# Designing a minibinder for RNA polymerase sigma-70

The target is RNA polymerase subunit sigma-70 from Bacteroidota.

Target sequence: MQQLQAAFTDMIQQHEKLVYKVCHLYAADAEDARDLFQEIVLQAWSGYARYRGDAAISTWLYRVALNTAITHKRKKGKHNALPLPDIGLLQMADEPNHADVEAYKLMHQMIAALPPLDKALVLLYLEERPHTEIGDILGISTSNVGTKLNRIKDRMRKQAQPFAQQ

Starting binder: MSIEEQIKEVANIPDKKEQRKKIREILDDIFKSEDYGISKAFKFFRKLLRMALNSDDDRLFDLLLIFLPYVDEKIREKEEKKKKQ

Backbone model:
Amino acid sequence: MQQLQAAFTDMIQQHEKLVYKVCHLYAADAEDARDLFQEIVLQAWSGYARYRGDAAISTWLYRVALNTAITHKRKKGKHNALPLPDIGLLQMADEPNHADVEAYKLMHQMIAALPPLDKALVLLYLEERPHTEIGDILGISTSNVGTKLNRIKDRMRKQAQPFAQQ
Amino acid sequence: MSIEEQIKEVANIPDKKEQRKKIREILDDIFKSEDYGISKAFKFFRKLLRMALNSDDDRLFDLLLIFLPYVDEKIREKEEKKKKQ
Repeated sequence: MQQLQAAFTDMIQQHEKLVYKVCHLYAADAEDARDLFQEIVLQAWSGYARYRGDAAISTWLYRVALNTAITHKRKKGKHNALPLPDIGLLQMADEPNHADVEAYKLMHQMIAALPPLDKALVLLYLEERPHTEIGDILGISTSNVGTKLNRIKDRMRKQAQPFAQQ
Repeated sequence: MSIEEQIKEVANIPDKKEQRKKIREILDDIFKSEDYGISKAFKFFRKLLRMALNSDDDRLFDLLLIFLPYVDEKIREKEEKKKKQ
């Protein structure tokens, strides 16, 4: 028990960034992100003893974390995902152009508005996971991964078109 | 070299690992400026967004998606350094 718990704790610490990325993508605010982090750790612990090494530990942890986040019953808010970094506190010498800030915010808003499965797909794509691994994690075919990615990009292009007119 | 020329150069890198390395180098250079790194990064990002939206080239839109988390990472690193002061 103590040796297994210590090994699990080390594994979570080694992959902490993975878990934070999932929380950042799905949580409504910072409090929700802390709650989601704890829930992911609990779900991972409950399955850790049964992990047989069938997949890399990071692949297994992504599956646990994303399944937990996607099914997580949290505040269904119009305020999805953690707020952007506090840009106002960091920029004391030069204020960025308003349009430059709005472009950055628009991309985050578009990602936050994606359906939960599409959010996971974009996250895993940006992590450079092969389409076969993404499909395995998300429970969709490899060809469906490519099709969904293309449709997500088209949706984002349409949503961003008013900005292109500026 | 203009931002537009840098974006085109990166988009034309065929190896994705080298492409990501170049993106990181660009951001590292931008954030060497203590006071203007965030403004420069957002200007770069806006130019990339406009180029991606006005082009049929999916590589530009992929580059946009890849660039965003590196900008987020650099901003968080700068935020953490301020907290240590």

All structures and changes in binding described here are computed predictions, not measurements.

## Mutant 1

Q: What do R46->L in the binder's helix 3 and L68->E in its helix 4 do?

A: Predicted binding is essentially unchanged, so the starting design remains the running best. L46 keeps arginine's packing but loses its salt bridge to target D100. E68 adds contact with target I111 and hydrogen-bonds to target H108, which binder D72 releases. Gains and losses may cancel.

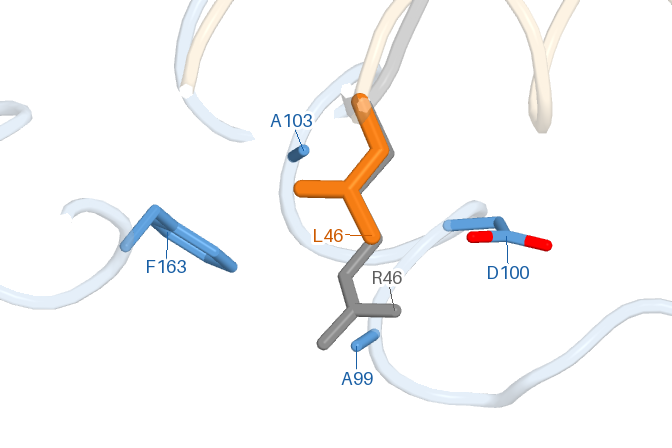
R46->L beside target A99, D100, A103 and F163, with the old side chain gray, the new one orange and target residues blue. Here and below, any dashes link polar atoms that lie close in one sampled model; the text counts only contacts that most of the models share.

## Mutant 2

Q: How does the binder fare with K16->L (helix 2), D35->K (loop) and K84->S (helix 4)?

A: Predicted binding holds level, and none is kept. Positions 16 and 84 have little or no target contact. K35 still touches target A93 and adds a backbone-to-backbone hydrogen bond, which needs no particular side chain.

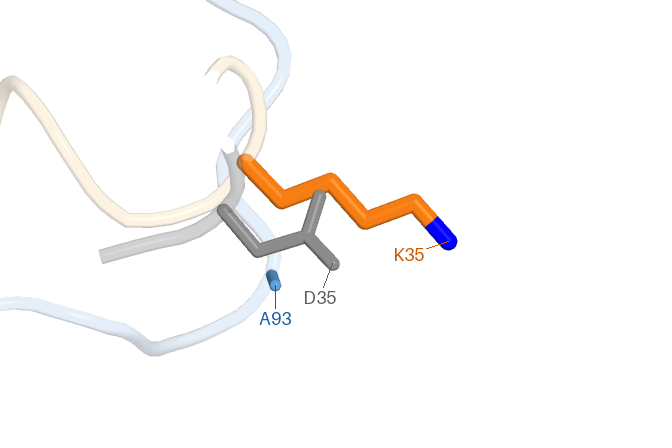
D35->K beside target A93.

## Mutant 3

Q: What follows from F42->L and R50->V in helix 3, with D58->E and L68->Y in helix 4?

A: Predicted binding is improved, and this becomes the running best. Y68 retains leucine's contacts with target Y104, M107 and H108, reaches I111 and hydrogen-bonds to H108. L42 loses target I87, V50 loses a hydrogen bond to target Q166, and E58 preserves the salt bridge to target R157.

Tyrosine's ring plausibly fills its site better, but no mutation is isolated, and E68 makes similar contacts without a gain.

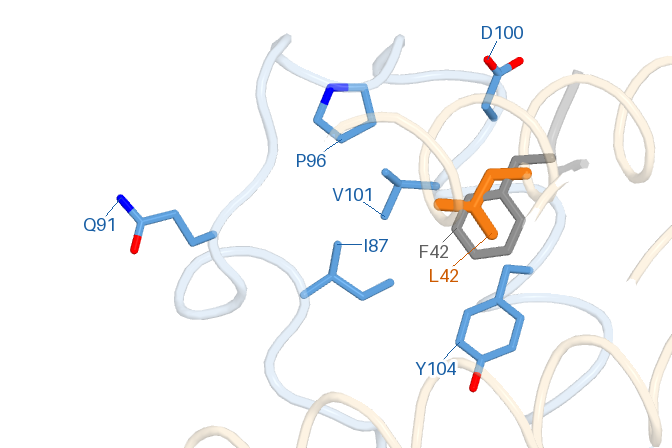
F42->L among target I87, P96, D100, V101 and Y104.

## Mutant 4

Q: Helix 3 takes I38->M and R46->M, and helix 4 takes D62->S and E79->F. What happens?

A: The predicted loss is large, and the mutant is dropped. M46 and S62 give up salt bridges to target D100 and K153, while M38 largely withdraws from target L90 and M92. F79's broader packing along that target loop apparently cannot compensate.

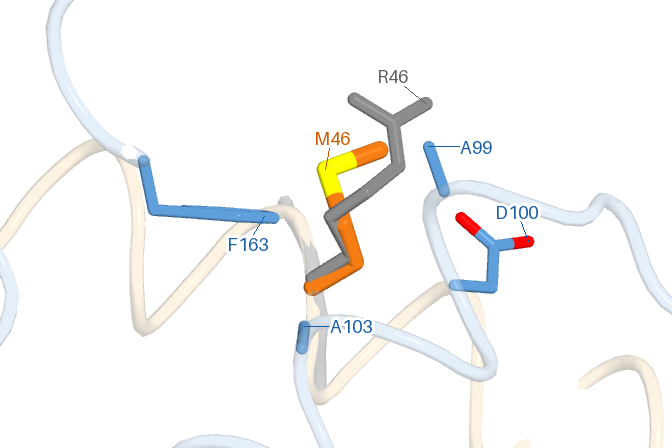
R46->M near target A99, D100, A103 and F163.

## Mutant 5

Q: What about V50->L and A52->K in helix 3, plus E73->A in helix 4?

A: This is expected to be a weaker binder and is set aside. L50 packs against target F163, and position 73 has no lasting contact. K52 replaces a backbone hydrogen bond to target R157 with a nearby positive charge, making repulsion a likely cause.

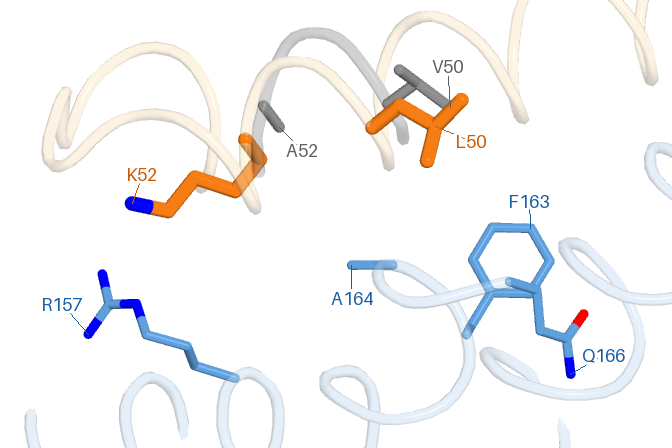
A52->K and V50->L near target R157 and F163.

## Mutant 6

Q: How do K16->L in helix 2 and P69->E and K82->L in helix 4 affect binding?

A: They bring a predicted gain and enter the running best. Unlike proline, E69 engages the target, pairing with K21 and touching L126, despite the like-charged E127 nearby. Binder E73 gains a salt bridge to target K17. L82 packs against target L90 and Q91, which lysine only grazes.

L16 loses contact with target E128, so the helix 4 mutations are the likelier contributors.

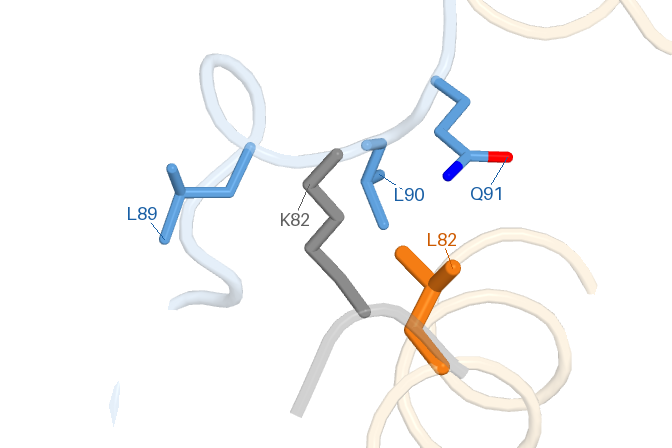
K82->L beside target L89, L90 and Q91.

## Mutant 7

Q: What if Y68->L and L82->K restore two starting residues in helix 4?

A: Predicted binding is reduced, so Y68 and L82 stay. L68 loses target M107 and I111, and K82 trades packing for a hydrogen bond to the backbone of target L89. Nonpolar coverage seems to matter at one or both sites.

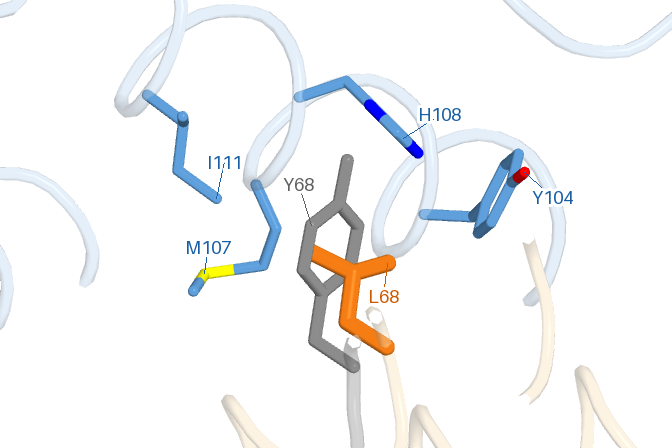
Y68->L beside target Y104, M107, H108 and I111.

## Mutant 8

Q: What is the effect of R24->L (helix 2) with L53->F (helix 3)?

A: Predicted binding stays about the same, and neither is adopted. L24 forfeits a salt bridge to target E128. F53 reaches target M110 and M156 but leaves A164, so the ring seems to shift packing without a net benefit.

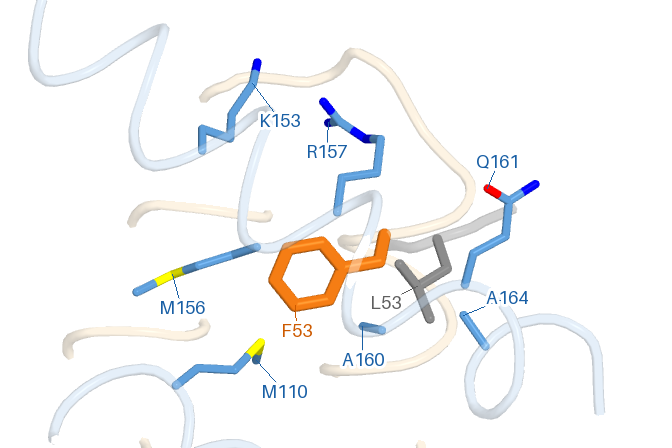
L53->F among target M110, M156, R157, A160 and A164.

## Mutant 9

Q: What comes of N54->I in helix 3, with D62->Q, Y68->A and L82->N in helix 4?

A: A much weaker binder is expected, and the running best stands. A68 is too short to keep any of tyrosine's contacts. Q62 loses the hydrogen bond to target Y125 and the salt bridge to K153, and N82 stops packing on target L90 and Q91. Position 54 has little contact to lose, so the other three probably account for the drop.

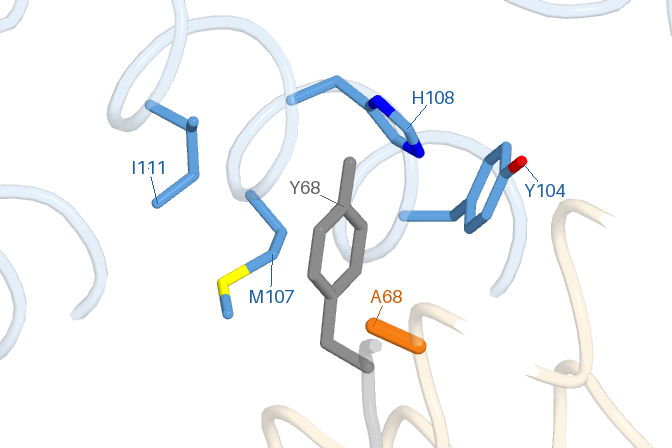
Y68->A facing target Y104, M107, H108 and I111.

## Mutant 10

Q: Consider E34->P (loop), L42->E and F45->N (helix 3), and E79->P (helix 4). What results?

A: There is a predicted loss, and none carries forward. N45 largely abandons the ring's contacts with target A103, Y104 and M107. E42 finds backbone hydrogen bonds but puts a negative charge beside target D100. P79 loses target P85 and may distort its helix, while position 34 stays clear of the target.

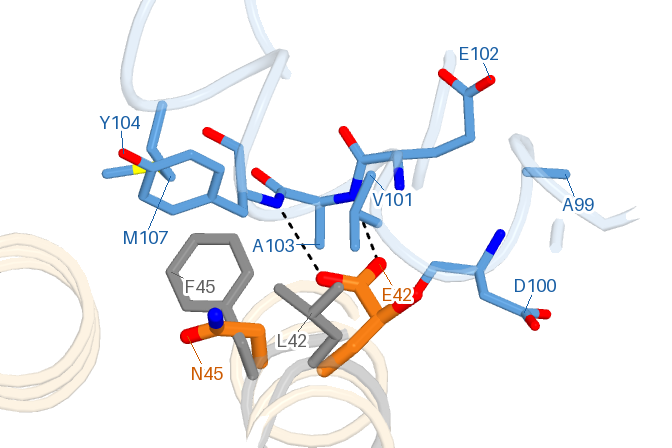
L42->E and F45->N near target D100, A103, Y104 and M107.

## Mutant 11

Q: How does R24->H in helix 2 fare alongside L64->V in helix 4?

A: The mutant is expected to be a stronger binder and becomes the running best. H24 loses the salt bridge to target E128, and V64 only brushes target M107, so their own contacts do not explain the gain. A repositioning of helix 4 might, since binder I75 now meets target L90 and binder R76 hydrogen-bonds to target H108.

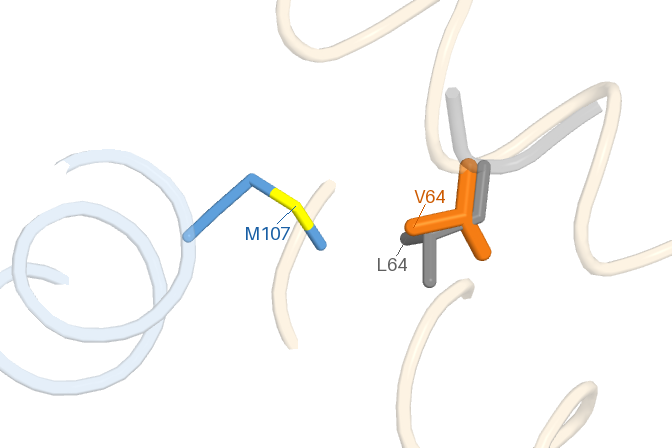
L64->V beside target M107.

## Mutant 12

Q: What do I38->W and N54->I in helix 3 do together with D62->A in helix 4?

A: Predicted binding is sharply reduced, and all three are discarded. A62 still touches target Y125 but loses its hydrogen bond there and the salt bridge to K153. I54 loses a hydrogen bond to target A164. W38 keeps target M92, though its bulk may disturb binder Y36 and S39, which lose contacts with target D94 and P96.

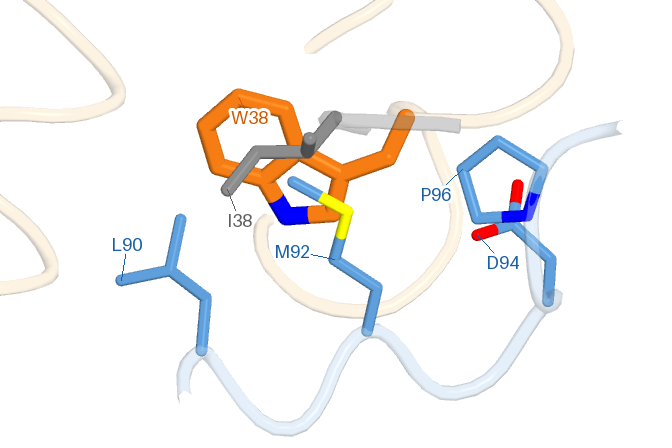
I38->W near target L90, M92, D94 and P96.

## Mutant 13

Q: What changes with I38->T (helix 3), S55->P (loop) and I75->L (helix 4)?

A: No clear predicted gain or loss appears, so the running best stays. T38 swaps target M92 for packing and a hydrogen bond at L90. P55 loses a backbone hydrogen bond to target R157, and L75 keeps target L90 and Y104 but loses P85. These exchanges appear tolerable together.

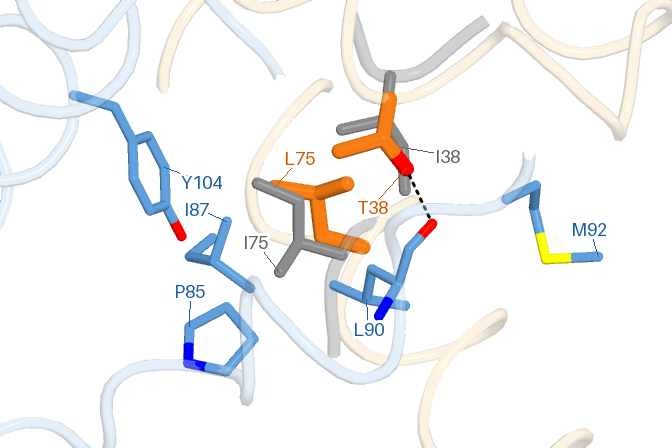
I75->L and I38->T near target P85, L90, M92 and Y104.

## Mutant 14

Q: What happens with D35->N (loop), L53->E (helix 3), and D72->L and R76->S (helix 4)?

A: The outcome is a predicted loss, and nothing is retained. E53 brings charge into a largely nonpolar patch and loses target F163. L72 lacks aspartate's hydrogen-bonding side chain for target Y104, and short S76 loses hydrogen bonds to target P83 and H108. N35 loosens from target A93. Any of these could contribute.

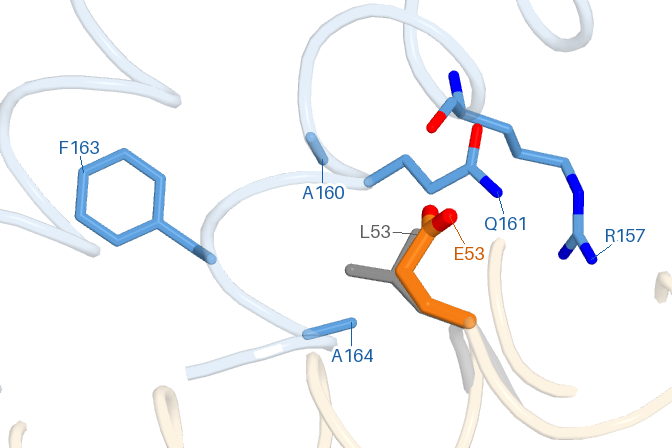
L53->E near target R157, A160, F163 and A164.

## Mutant 15

Q: Does loop mutation D35->K, paired with K43->R in helix 3, alter binding?

A: Predicted binding is unchanged, as is the running best. K35 keeps the backbone hydrogen bond to target A93 and adds packing there. R43 rests against target D100 as lysine does, preserving both charge and contact.

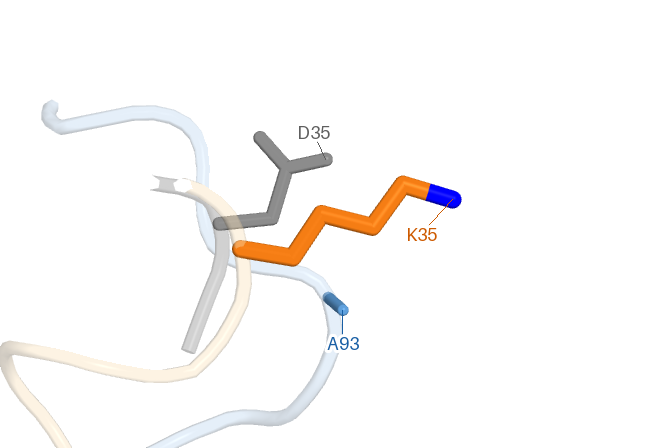
D35->K next to target A93.

## Mutant 16

Q: And if D35->K is paired with E77->K in helix 4?

A: Predicted binding again holds steady, and neither is kept. K35 meets target A93 as before, and position 77 has no lasting contact with either charge. Binder E73 loses its salt bridge to target K17, suggesting that this pair is dispensable.

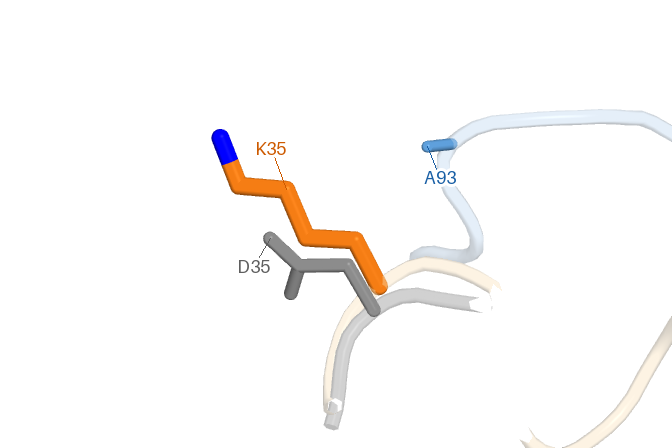
D35->K alongside target A93.

## Mutant 17

Q: How do D35->W (loop), S39->K (helix 3) and D62->W (helix 4) fare?

A: Predicted binding is about equal, leaving the running best in place. W35 loses target A93, while K39 turns a hydrogen bond to target D94 into a salt bridge. W62 loses aspartate's polar bonds but packs against target Y125, L149 and K153. That packing may compensate in a way that serine, glutamine and alanine cannot, though K39 could also help.

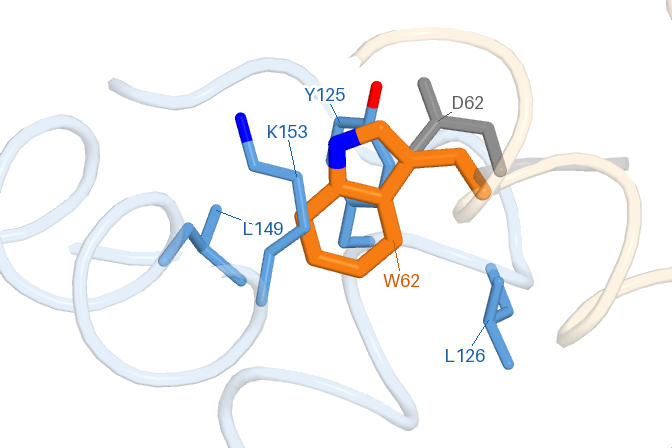
D62->W among target Y125, L126, L149 and K153.

## What the target wants

The overall best is mutant 11, which carries K16->L, R24->H, F42->L, R50->V, D58->E, L64->V, L68->Y, P69->E and K82->L. Its predicted binding is greatly improved over the start, with a confidently modelled interface.

Final binder: MSIEEQIKEVANIPDLKEQRKKIHEILDDIFKSEDYGISKALKFFRKLLVMALNSDDERLFDLVLIFYEYVDEKIREKEEKLKKQ

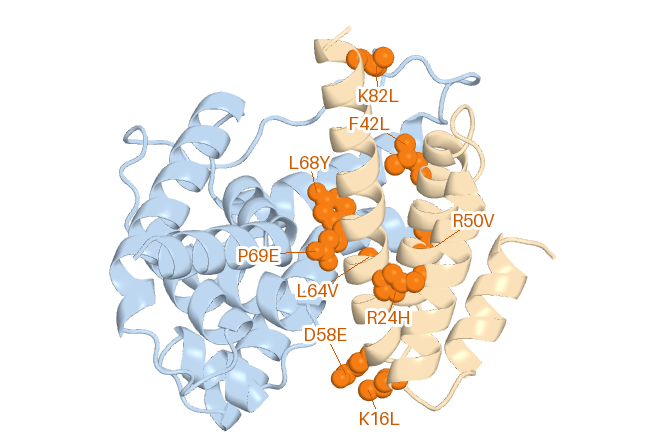
The final complex, with the target pale blue, the binder pale orange and side chains that differ from the start as orange spheres.

Binder helices 3 and 4 carry most of the interface. Because mutations come in groups, individual preferences are inferred. The predictions favor aromatic F45 and Y68 around target Y104 and M107, leucine or phenylalanine at 53 by target A160, and leucine at 82 against target L90. Binder F61 and L65, never varied, cover target K153.

Around this packing, the predictions favor D62 for target Y125 and K153, with tryptophan a possible substitute, and E69 for target K21. Binder D72 and R76 supply hydrogen bonds to target Y104 and H108. Binder position 35 appears tolerant, and the salt bridge from binder R24 dispensable.

The predictions argue against shrinking binder positions 45, 68 or 76, placing serine, glutamine or alanine at 62, adding acids at 42 or 53, and putting a positive charge at 52 beside target R157.